The target was 5-carboxymethyl-2-hydroxymuconate isomerase from Streptomyces: MPHVHITLSPRITDVLDHSDLVTALNALVVDRSGSSGVSKTSMSPVETYGGGMVLHVEVALLHGRSPAVKAHLSEGVLELIATHLSKAGLEAVDLSVVVRDLPDSYRLSRGRSRAGTART

The starting design was a 73-residue minibinder: SEEFDNLYDSYADQLDEHRSQLRWARREGASERDIELIKRSMRKTARMFLRIAAEAGPEEARRALRLVRAAMQ

Structure prediction before any mutation:
């Protein structure tokens, strides 16, 4: 159930292999956080002023991981994104990553409700 | 109610995620402290669900207790 949101300059969205990136990112998040779920990844193109191209990643996780685990995930995401940008021939992109806990108000509803199961 | 059923599914998924965290942490040889952090988080999630279910009604409270008991074993 991790949520991944990528905010990026529009020119980056035009040249990235989105499917390849999302697949690799999901695998990394599972590997470094022990999540059982598929990452929900979204991308929002944005314009920024006063700088070059930017790409920012926010990863939101259910609470329970240590700061060291979250930092290690953040570092891995940064390296993964840098590799994908380099493969796409993009340079001079300002990268940033944050990993945070989902708040207590978090709710998830999947496309399949679990009514009347043995667990109830 | 449909509202409670959605809430139930949300908390069931959250508790399953905590169990996955525990399995992963044990498999990776995580410290006692890291395992305790996950267990504390799981207990927090369970208590939140039980409180909300108790406010919803007695049938909801019983459903929530059954889910929590199963998840915490």
């Amino acid at each position: 159930m991790p949520h991944v949101h990528i905010t990026l300059s529009p020119r980056i969205t035009d040249v990235l292999d989105h499917s390849d990136l999302v697949t690799a990112l999901n695998a990394l998040v599972v590997d470094r956080s022990g999540s059982s779920g598929v990452s929900k990844t979204s991308m929002s193109p944005v314009e920024t002023y006063g700088g070059g191209m930017v790409l920012h990643v926010e990863v939101a996780l259910l609470h329970g991981r240590s700061p060291a685990v979250k930092a290690h995930l953040s570092e891995g995401v940064l390296e993964l994104i840098a590799t994908h940008l380099s493969k796409a021939g993009l340079e001079a992109v300002d990268l940033s990553v944050v990993v945070r806990d989902l708040p207590d108000s978090y709710r998830l509803s999947r496309g399949r409700s679990r009514a009347g199961t043995a667990r109830t | 109610s449909e509202e409670f059923d959605n809430l139930y599914d949300s908390y069931a998924d959250q508790l399953d995620e905590h169990r996955s965290q525990l399995r992963w942490a044990r498999r990776e040889g995580a410290s006692e402290r890291d395992i305790e952090l996950i267990k504390r988080s799981m207990r927090k999630t369970a208590r939140m669900f039980l409180r909300i279910a108790a406010e919803a009604g007695p049938e909801e409270a019983r459903r929530a207790l059954r889910l929590v008991r199963a998840a915490m074993q």

The site consisted mostly of target loops and included the amino terminus and the stretches Asp31 to Ser36, Leu62 to Val69 and Asp104 to Arg110. It offered exposed backbone groups, several serines and charged side chains of both signs. The binder's first helix lay across it from Leu7 to Trp24, while its second helix met target Ser66, His63 and Asp104.

All structures were computed, and every effect described rests on a prediction model's assessment of the interface rather than on a measurement. Each round compared one mutation with the working design, the best variant up to that point.

## Round 1: position 30

Leucine was introduced in place of Ala30, a residue in the loop between the binder's interface helices that had no consistent contact with the target. Predicted affinity increased, and the mutation was kept. Leu30 only grazed target Val69, while binder Asp34 gained a hydrogen bond to target Ser66 and binder Asp13 lost contact with target Leu108. So light a touch hardly explained the gain, which may have come from an adjustment of the loop and the adjoining helix.

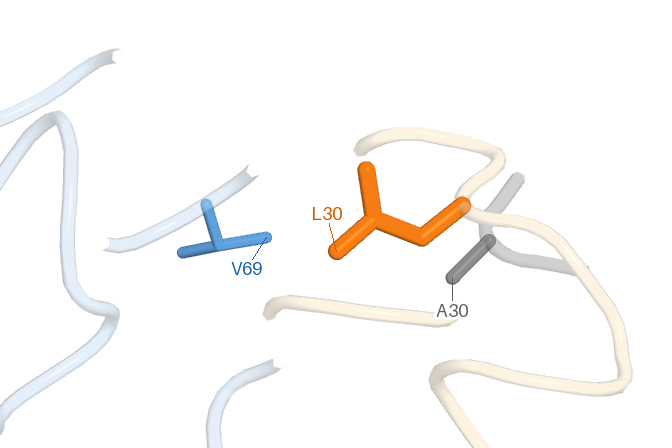
Leucine in place of Ala30 near target Val69, with the old side chain gray, the new one orange and target residues blue. Throughout, dashed lines are the polar contacts of just the one model drawn; only those that persist from model to model count as bonds in the text.

## Round 2: position 34

Glutamine was tested in place of Asp34, which hydrogen-bonded to target Ser66 from the binder's second helix. The result was a predicted loss, and aspartate stayed. Gln34 still bonded to that serine, reached the backbone of target Gly64 and Ser66, and rested against target Arg65. These added contacts did not account for the loss, though removing a negative charge near the arginine may have mattered.

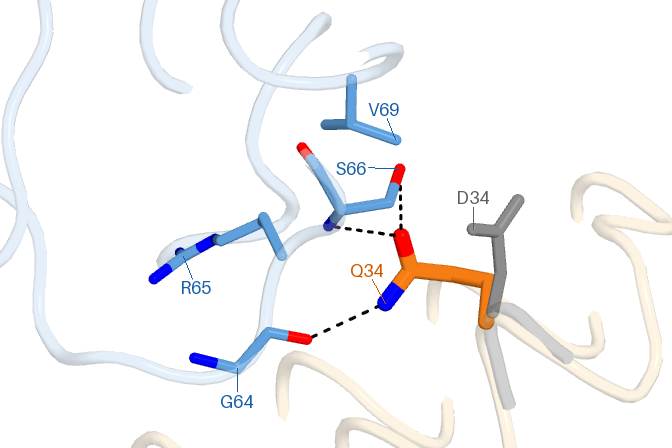
Glutamine in place of Asp34, with target Gly64, Arg65, Ser66 and Val69.

## Round 3: position 20

The first helix received methionine in place of Ser20, which touched target Ser36 and hydrogen-bonded to the backbone of target Gly34 and Ser36. Predicted affinity was essentially unchanged, and the mutation was not adopted. Met20 lay against target Ser36 without either bond, suggesting that those bonds contributed little or that the larger side chain compensated.

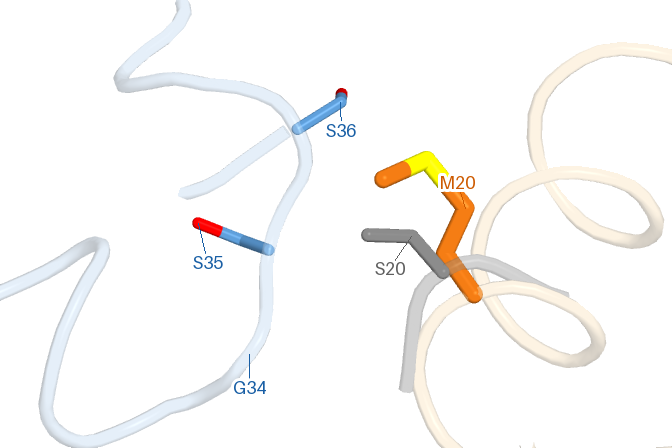
Methionine in place of Ser20, with target Gly34, Ser35 and Ser36.

## Round 4: position 41

Proline was put in place of Ser41, a second-helix residue that sat against target His63 and hydrogen-bonded to both its side chain and the backbone of target Gly64. A large predicted loss followed, so serine was retained. Pro41 still touched the histidine but formed neither bond. Despite new contacts toward the start of the first helix, binder Gln14 and His18 parted from target Leu62, and binder Glu17 lost its salt bridge to target Arg65. Proline lacks both a hydroxyl and a backbone amide hydrogen, so helix distortion probably compounded the missing bonds.

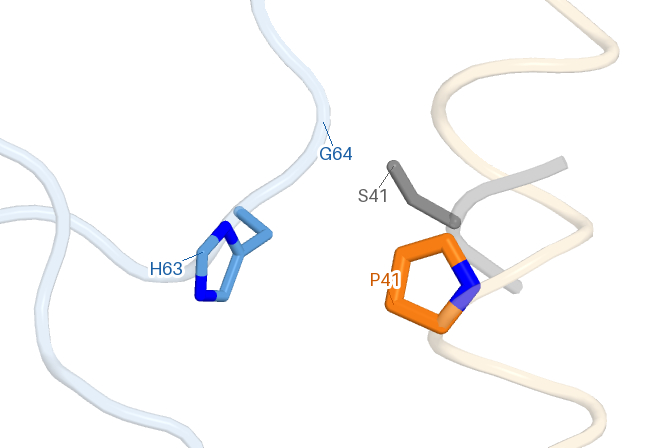
Proline in place of Ser41, with target His63 and Gly64.

## Round 5: position 18

Arginine was tried in place of His18, which leaned on target Leu62 and His63 from the first helix. The mutation was expected to hurt and was set aside. Arg18 kept the leucine contact and bonded to the backbone of target His63, but it brought a positive charge close to target Arg65, whose salt bridge with binder Glu17 disappeared. Repulsion between the arginines was a likely cause.

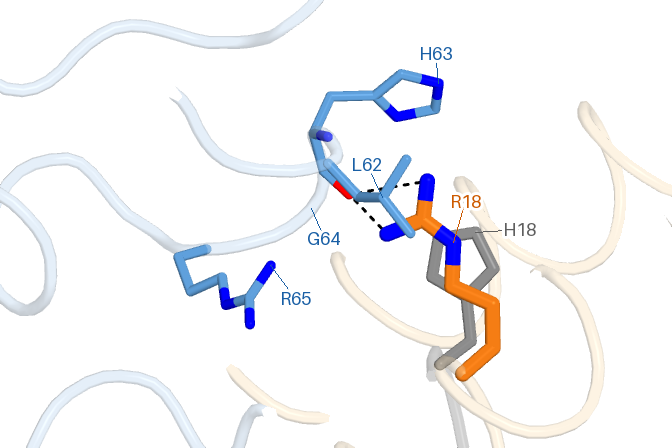
Arginine in place of His18, with target Leu62 through Arg65.

## Round 6: position 34

Glycine was introduced in place of Asp34, the binder's hydrogen-bond partner for target Ser66. Predicted affinity decreased sharply, and the working design stood. Gly34 made no lasting contact with the target. Like glutamine, it removed the negative charge, and its flexibility may also have destabilized the second helix.

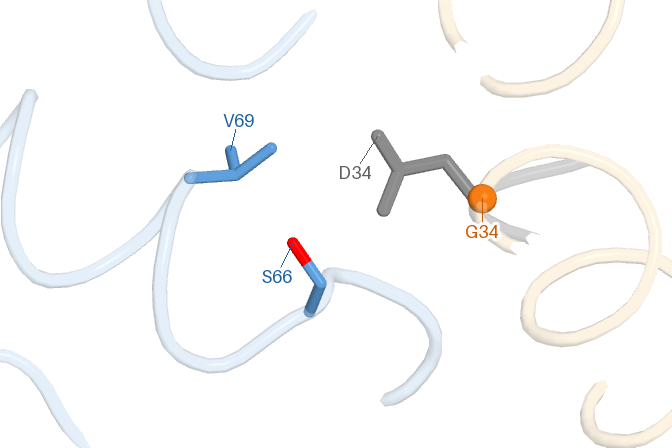
Glycine in place of Asp34, with target Ser66 and Val69.

## Round 7: position 24

Phenylalanine was tested in place of Trp24, a first-helix residue that covered target Arg32, Ser33, Gly34 and Val69 and hydrogen-bonded to the backbone of target Asp31. The prediction was about neutral, and tryptophan remained. Phe24 preserved the contacts with target Arg32 through Gly34 but gave up the others. Elsewhere, binder Gln21 gained a bond to the backbone of target His63, and binder Asp34 lost its bond to target Ser66. An aromatic ring over that short stretch appeared sufficient.

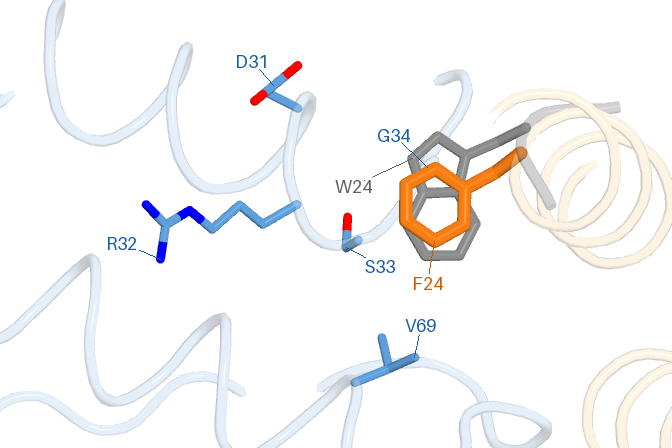
Phenylalanine in place of Trp24, with target Asp31 through Gly34 and Val69.

## Round 8: position 20

Histidine was put in place of Ser20, which bonded to the target backbone at Gly34 and Ser36. Predicted affinity held roughly level, and serine was kept. His20 retained the bond to target Gly34 and still touched target Ser36, while binder Glu17 lost a hydrogen bond to target Ser35. Together with the methionine result, this suggested a position tolerant of larger side chains.

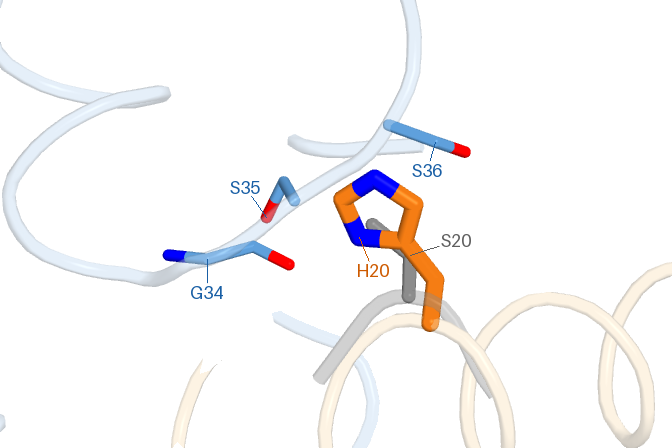
Histidine in place of Ser20, with target Gly34, Ser35 and Ser36.

## Round 9: position 41

Threonine was tried in place of Ser41, which hydrogen-bonded to target His63 and the backbone of target Gly64. This mutation was expected to hurt greatly and was dropped. Thr41 pressed against both residues without bonding to either, and binder Leu37 shifted from target Ser66 to Gly64. The extra methyl group probably kept the hydroxyl from aligning with the target loop, so that threonine, like proline, forfeited serine's hydrogen bonds.

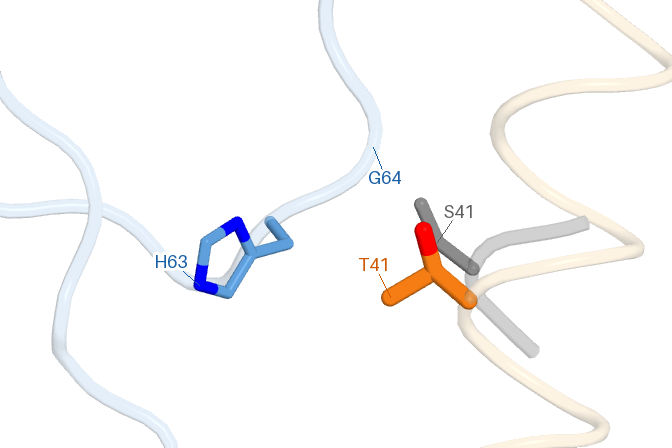
Threonine in place of Ser41, with target His63 and Gly64.

## Round 10: position 44

The second helix received threonine in place of Lys44, which formed a salt bridge with target Asp104. Predicted affinity decreased, and lysine stayed. Thr44 had no stable target contact, and binder Ser41 lost its bond to the backbone of target Gly64. A short, neutral side chain presumably could not make up for the charge pair.

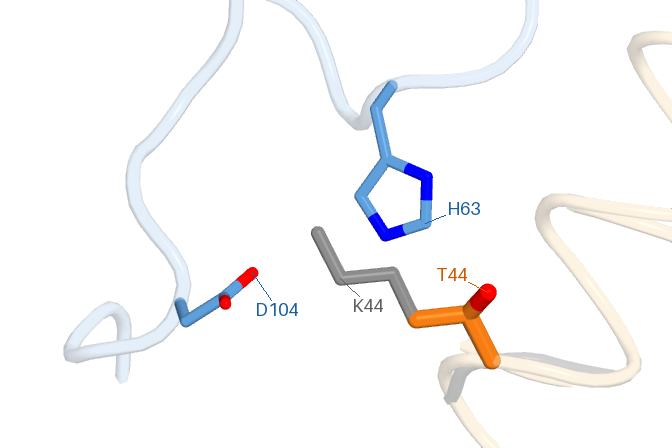
Threonine in place of Lys44, with target His63 and Asp104.

## Round 11: position 21

Aspartate was introduced in place of Gln21, a first-helix residue lying against target Arg65. It brought a predicted loss and was not carried forward. Asp21 formed a salt bridge with that arginine, but binder Glu17 lost its own bridge to it, along with close contact with target Ser35. Contacts earlier in the helix were also rearranged. The two neighboring carboxylates may have competed for one partner, disturbing a more useful arrangement.

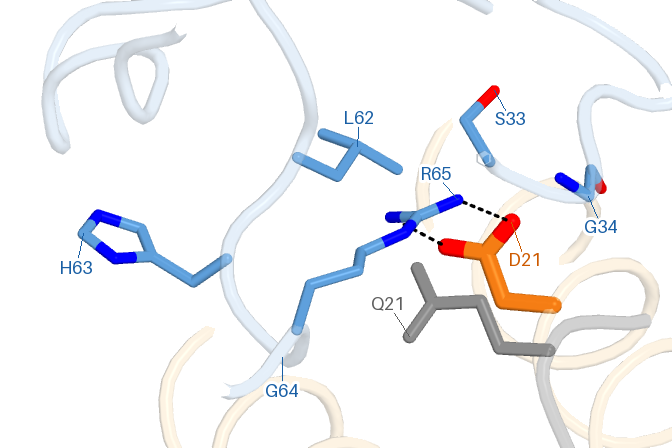
Aspartate in place of Gln21, with target Ser33, Gly34 and Leu62 through Arg65.

## Round 12: position 17

Proline was tested in place of Glu17. From the first helix, this glutamate touched target Met1, Ser35 and Leu62, hydrogen-bonded to target Ser35 and Ser36, and paired with target Arg65. The predicted loss was large, and glutamate was retained. The variant could not be placed reliably on the target, so its contacts were unknown. Removal of the polar network and disruption of the helix were both plausible causes, which this mutation could not separate.

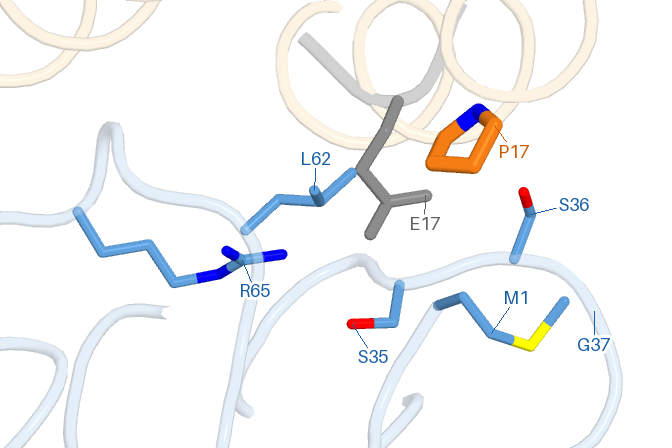
Proline in place of Glu17, with target Met1, Ser35, Ser36, Leu62 and Arg65.

## Round 13: position 24

Tyrosine was put in place of Trp24, whose ring system spanned target Asp31 through Gly34 and reached target Val69. Predicted affinity decreased, leaving the working design as it was. Tyr24 touched only target Gly34, although binder Gln21 again bonded to the backbone of target His63. Because phenylalanine had been tolerated, the added hydroxyl probably drew or pushed the ring away from target Arg32 and Ser33.

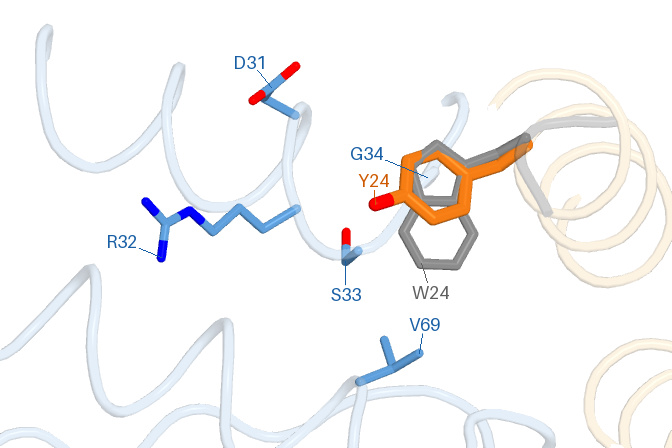
Tyrosine in place of Trp24, with target Asp31 through Gly34 and Val69.

## Round 14: position 37

Phenylalanine was tried in place of Leu37, which rested on target Ser66 from the second helix. The outcome was a predicted loss, and leucine remained. Phe37 touched target Pro67 as well as Ser66. The contacts gave no clear explanation, though a rigid ring may have fitted this surface less comfortably.

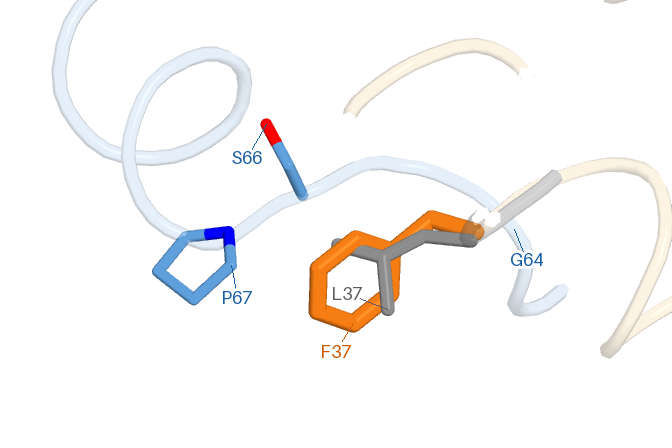
Phenylalanine in place of Leu37, with target Gly64, Ser66 and Pro67.

## Round 15: position 44

Arginine was introduced in place of Lys44, the binder's salt-bridge partner for target Asp104. The mutation was expected to help and entered the working design. Arg44 maintained the bridge and also lay against target His63. Its longer reach and broad guanidinium group probably gave better geometry for pairing with the carboxylate.

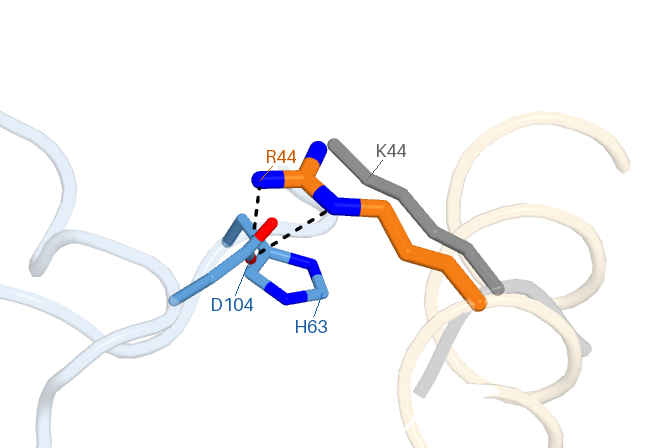
Arginine in place of Lys44, with target His63 and Asp104.

## Round 16: position 44

Leucine was tested in place of Arg44, which touched target His63 and paired with target Asp104. Predicted affinity decreased steeply, so arginine was kept. Leu44 did not consistently reach the target, and binder Gln14 lost a hydrogen bond to the backbone of target Tyr106. As with threonine, the result pointed to a need for a long, positively charged side chain.

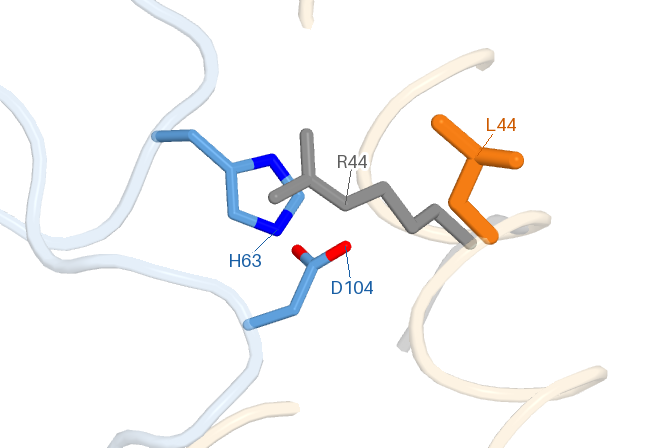
Leucine in place of Arg44, with target His63 and Asp104.

## Round 17: position 21

Methionine was put in place of Gln21, which lay alongside target Arg65. This gave a predicted gain, and the mutation was adopted. Met21 nestled against target Gly64 and Arg65, and its backbone hydrogen-bonded to that of target Gly34. Binder His18 and Ser41 gained bonds to the backbone of target His63, and binder Ile38 gained a backbone bond to target Gly64. In exchange, Ser41 lost its bond to that glycine, and binder His18 and Arg44 no longer leaned on the histidine. A flexible, nonpolar side chain may have seated the loop better without competing for the arginine's charge.

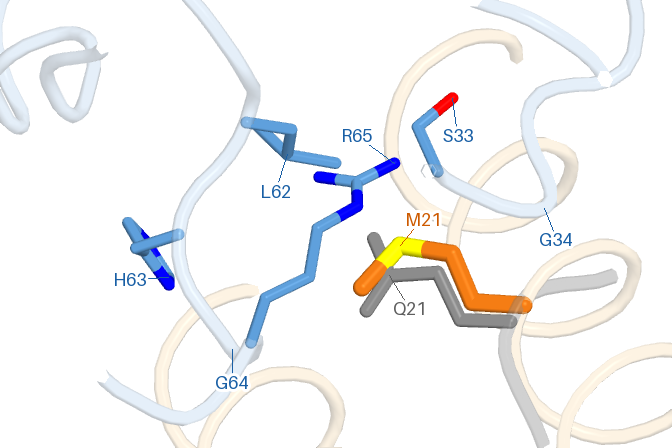
Methionine in place of Gln21, with target Ser33, Gly34 and Leu62 through Arg65.

## The resulting design

The best design overall carried leucine in place of Ala30, arginine in place of Lys44 and methionine in place of Gln21. Together they gave a large predicted gain over the start, and the interface was modelled with confidence.

Its sequence was: SEEFDNLYDSYADQLDEHRSMLRWARREGLSERDIELIKRSMRRTARMFLRIAAEAGPEEARRALRLVRAAMQ

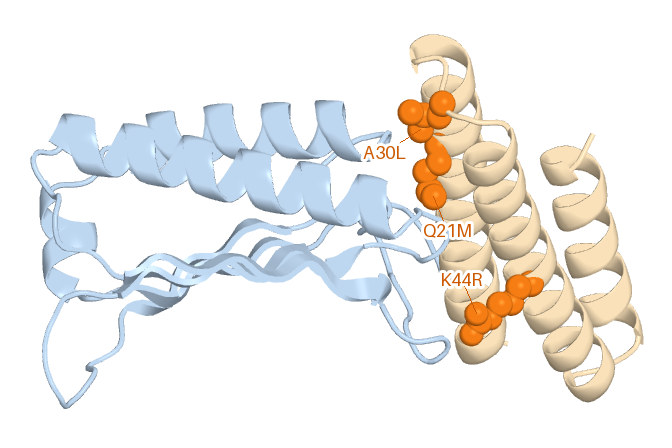
The whole final complex, with the target pale blue, the binder pale orange and the side chains of binder Met21, Leu30 and Arg44 as orange spheres.

The predictions favored a binder that hydrogen-bonded to the target's loops and matched their charges. On the second helix, this meant aspartate at position 34 near target Ser66, serine at 41 against target His63, and a long cation at 44, preferably arginine, facing target Asp104. On the first helix, it meant glutamate at 17 linking target Ser35, Ser36 and Arg65, methionine at 21, and tryptophan or phenylalanine at 24. Leucine was preferred to alanine at binder position 30 and to phenylalanine at 37, while position 20 accepted serine, methionine or histidine.

The predictions disfavored proline at binder positions 17 and 41, threonine at 41, tyrosine at 24, and the uncharged replacements tried at 34 and 44. They also disfavored extra charge near target Arg65, whether arginine at binder position 18 or aspartate at 21, each of which cost binder Glu17 its salt bridge.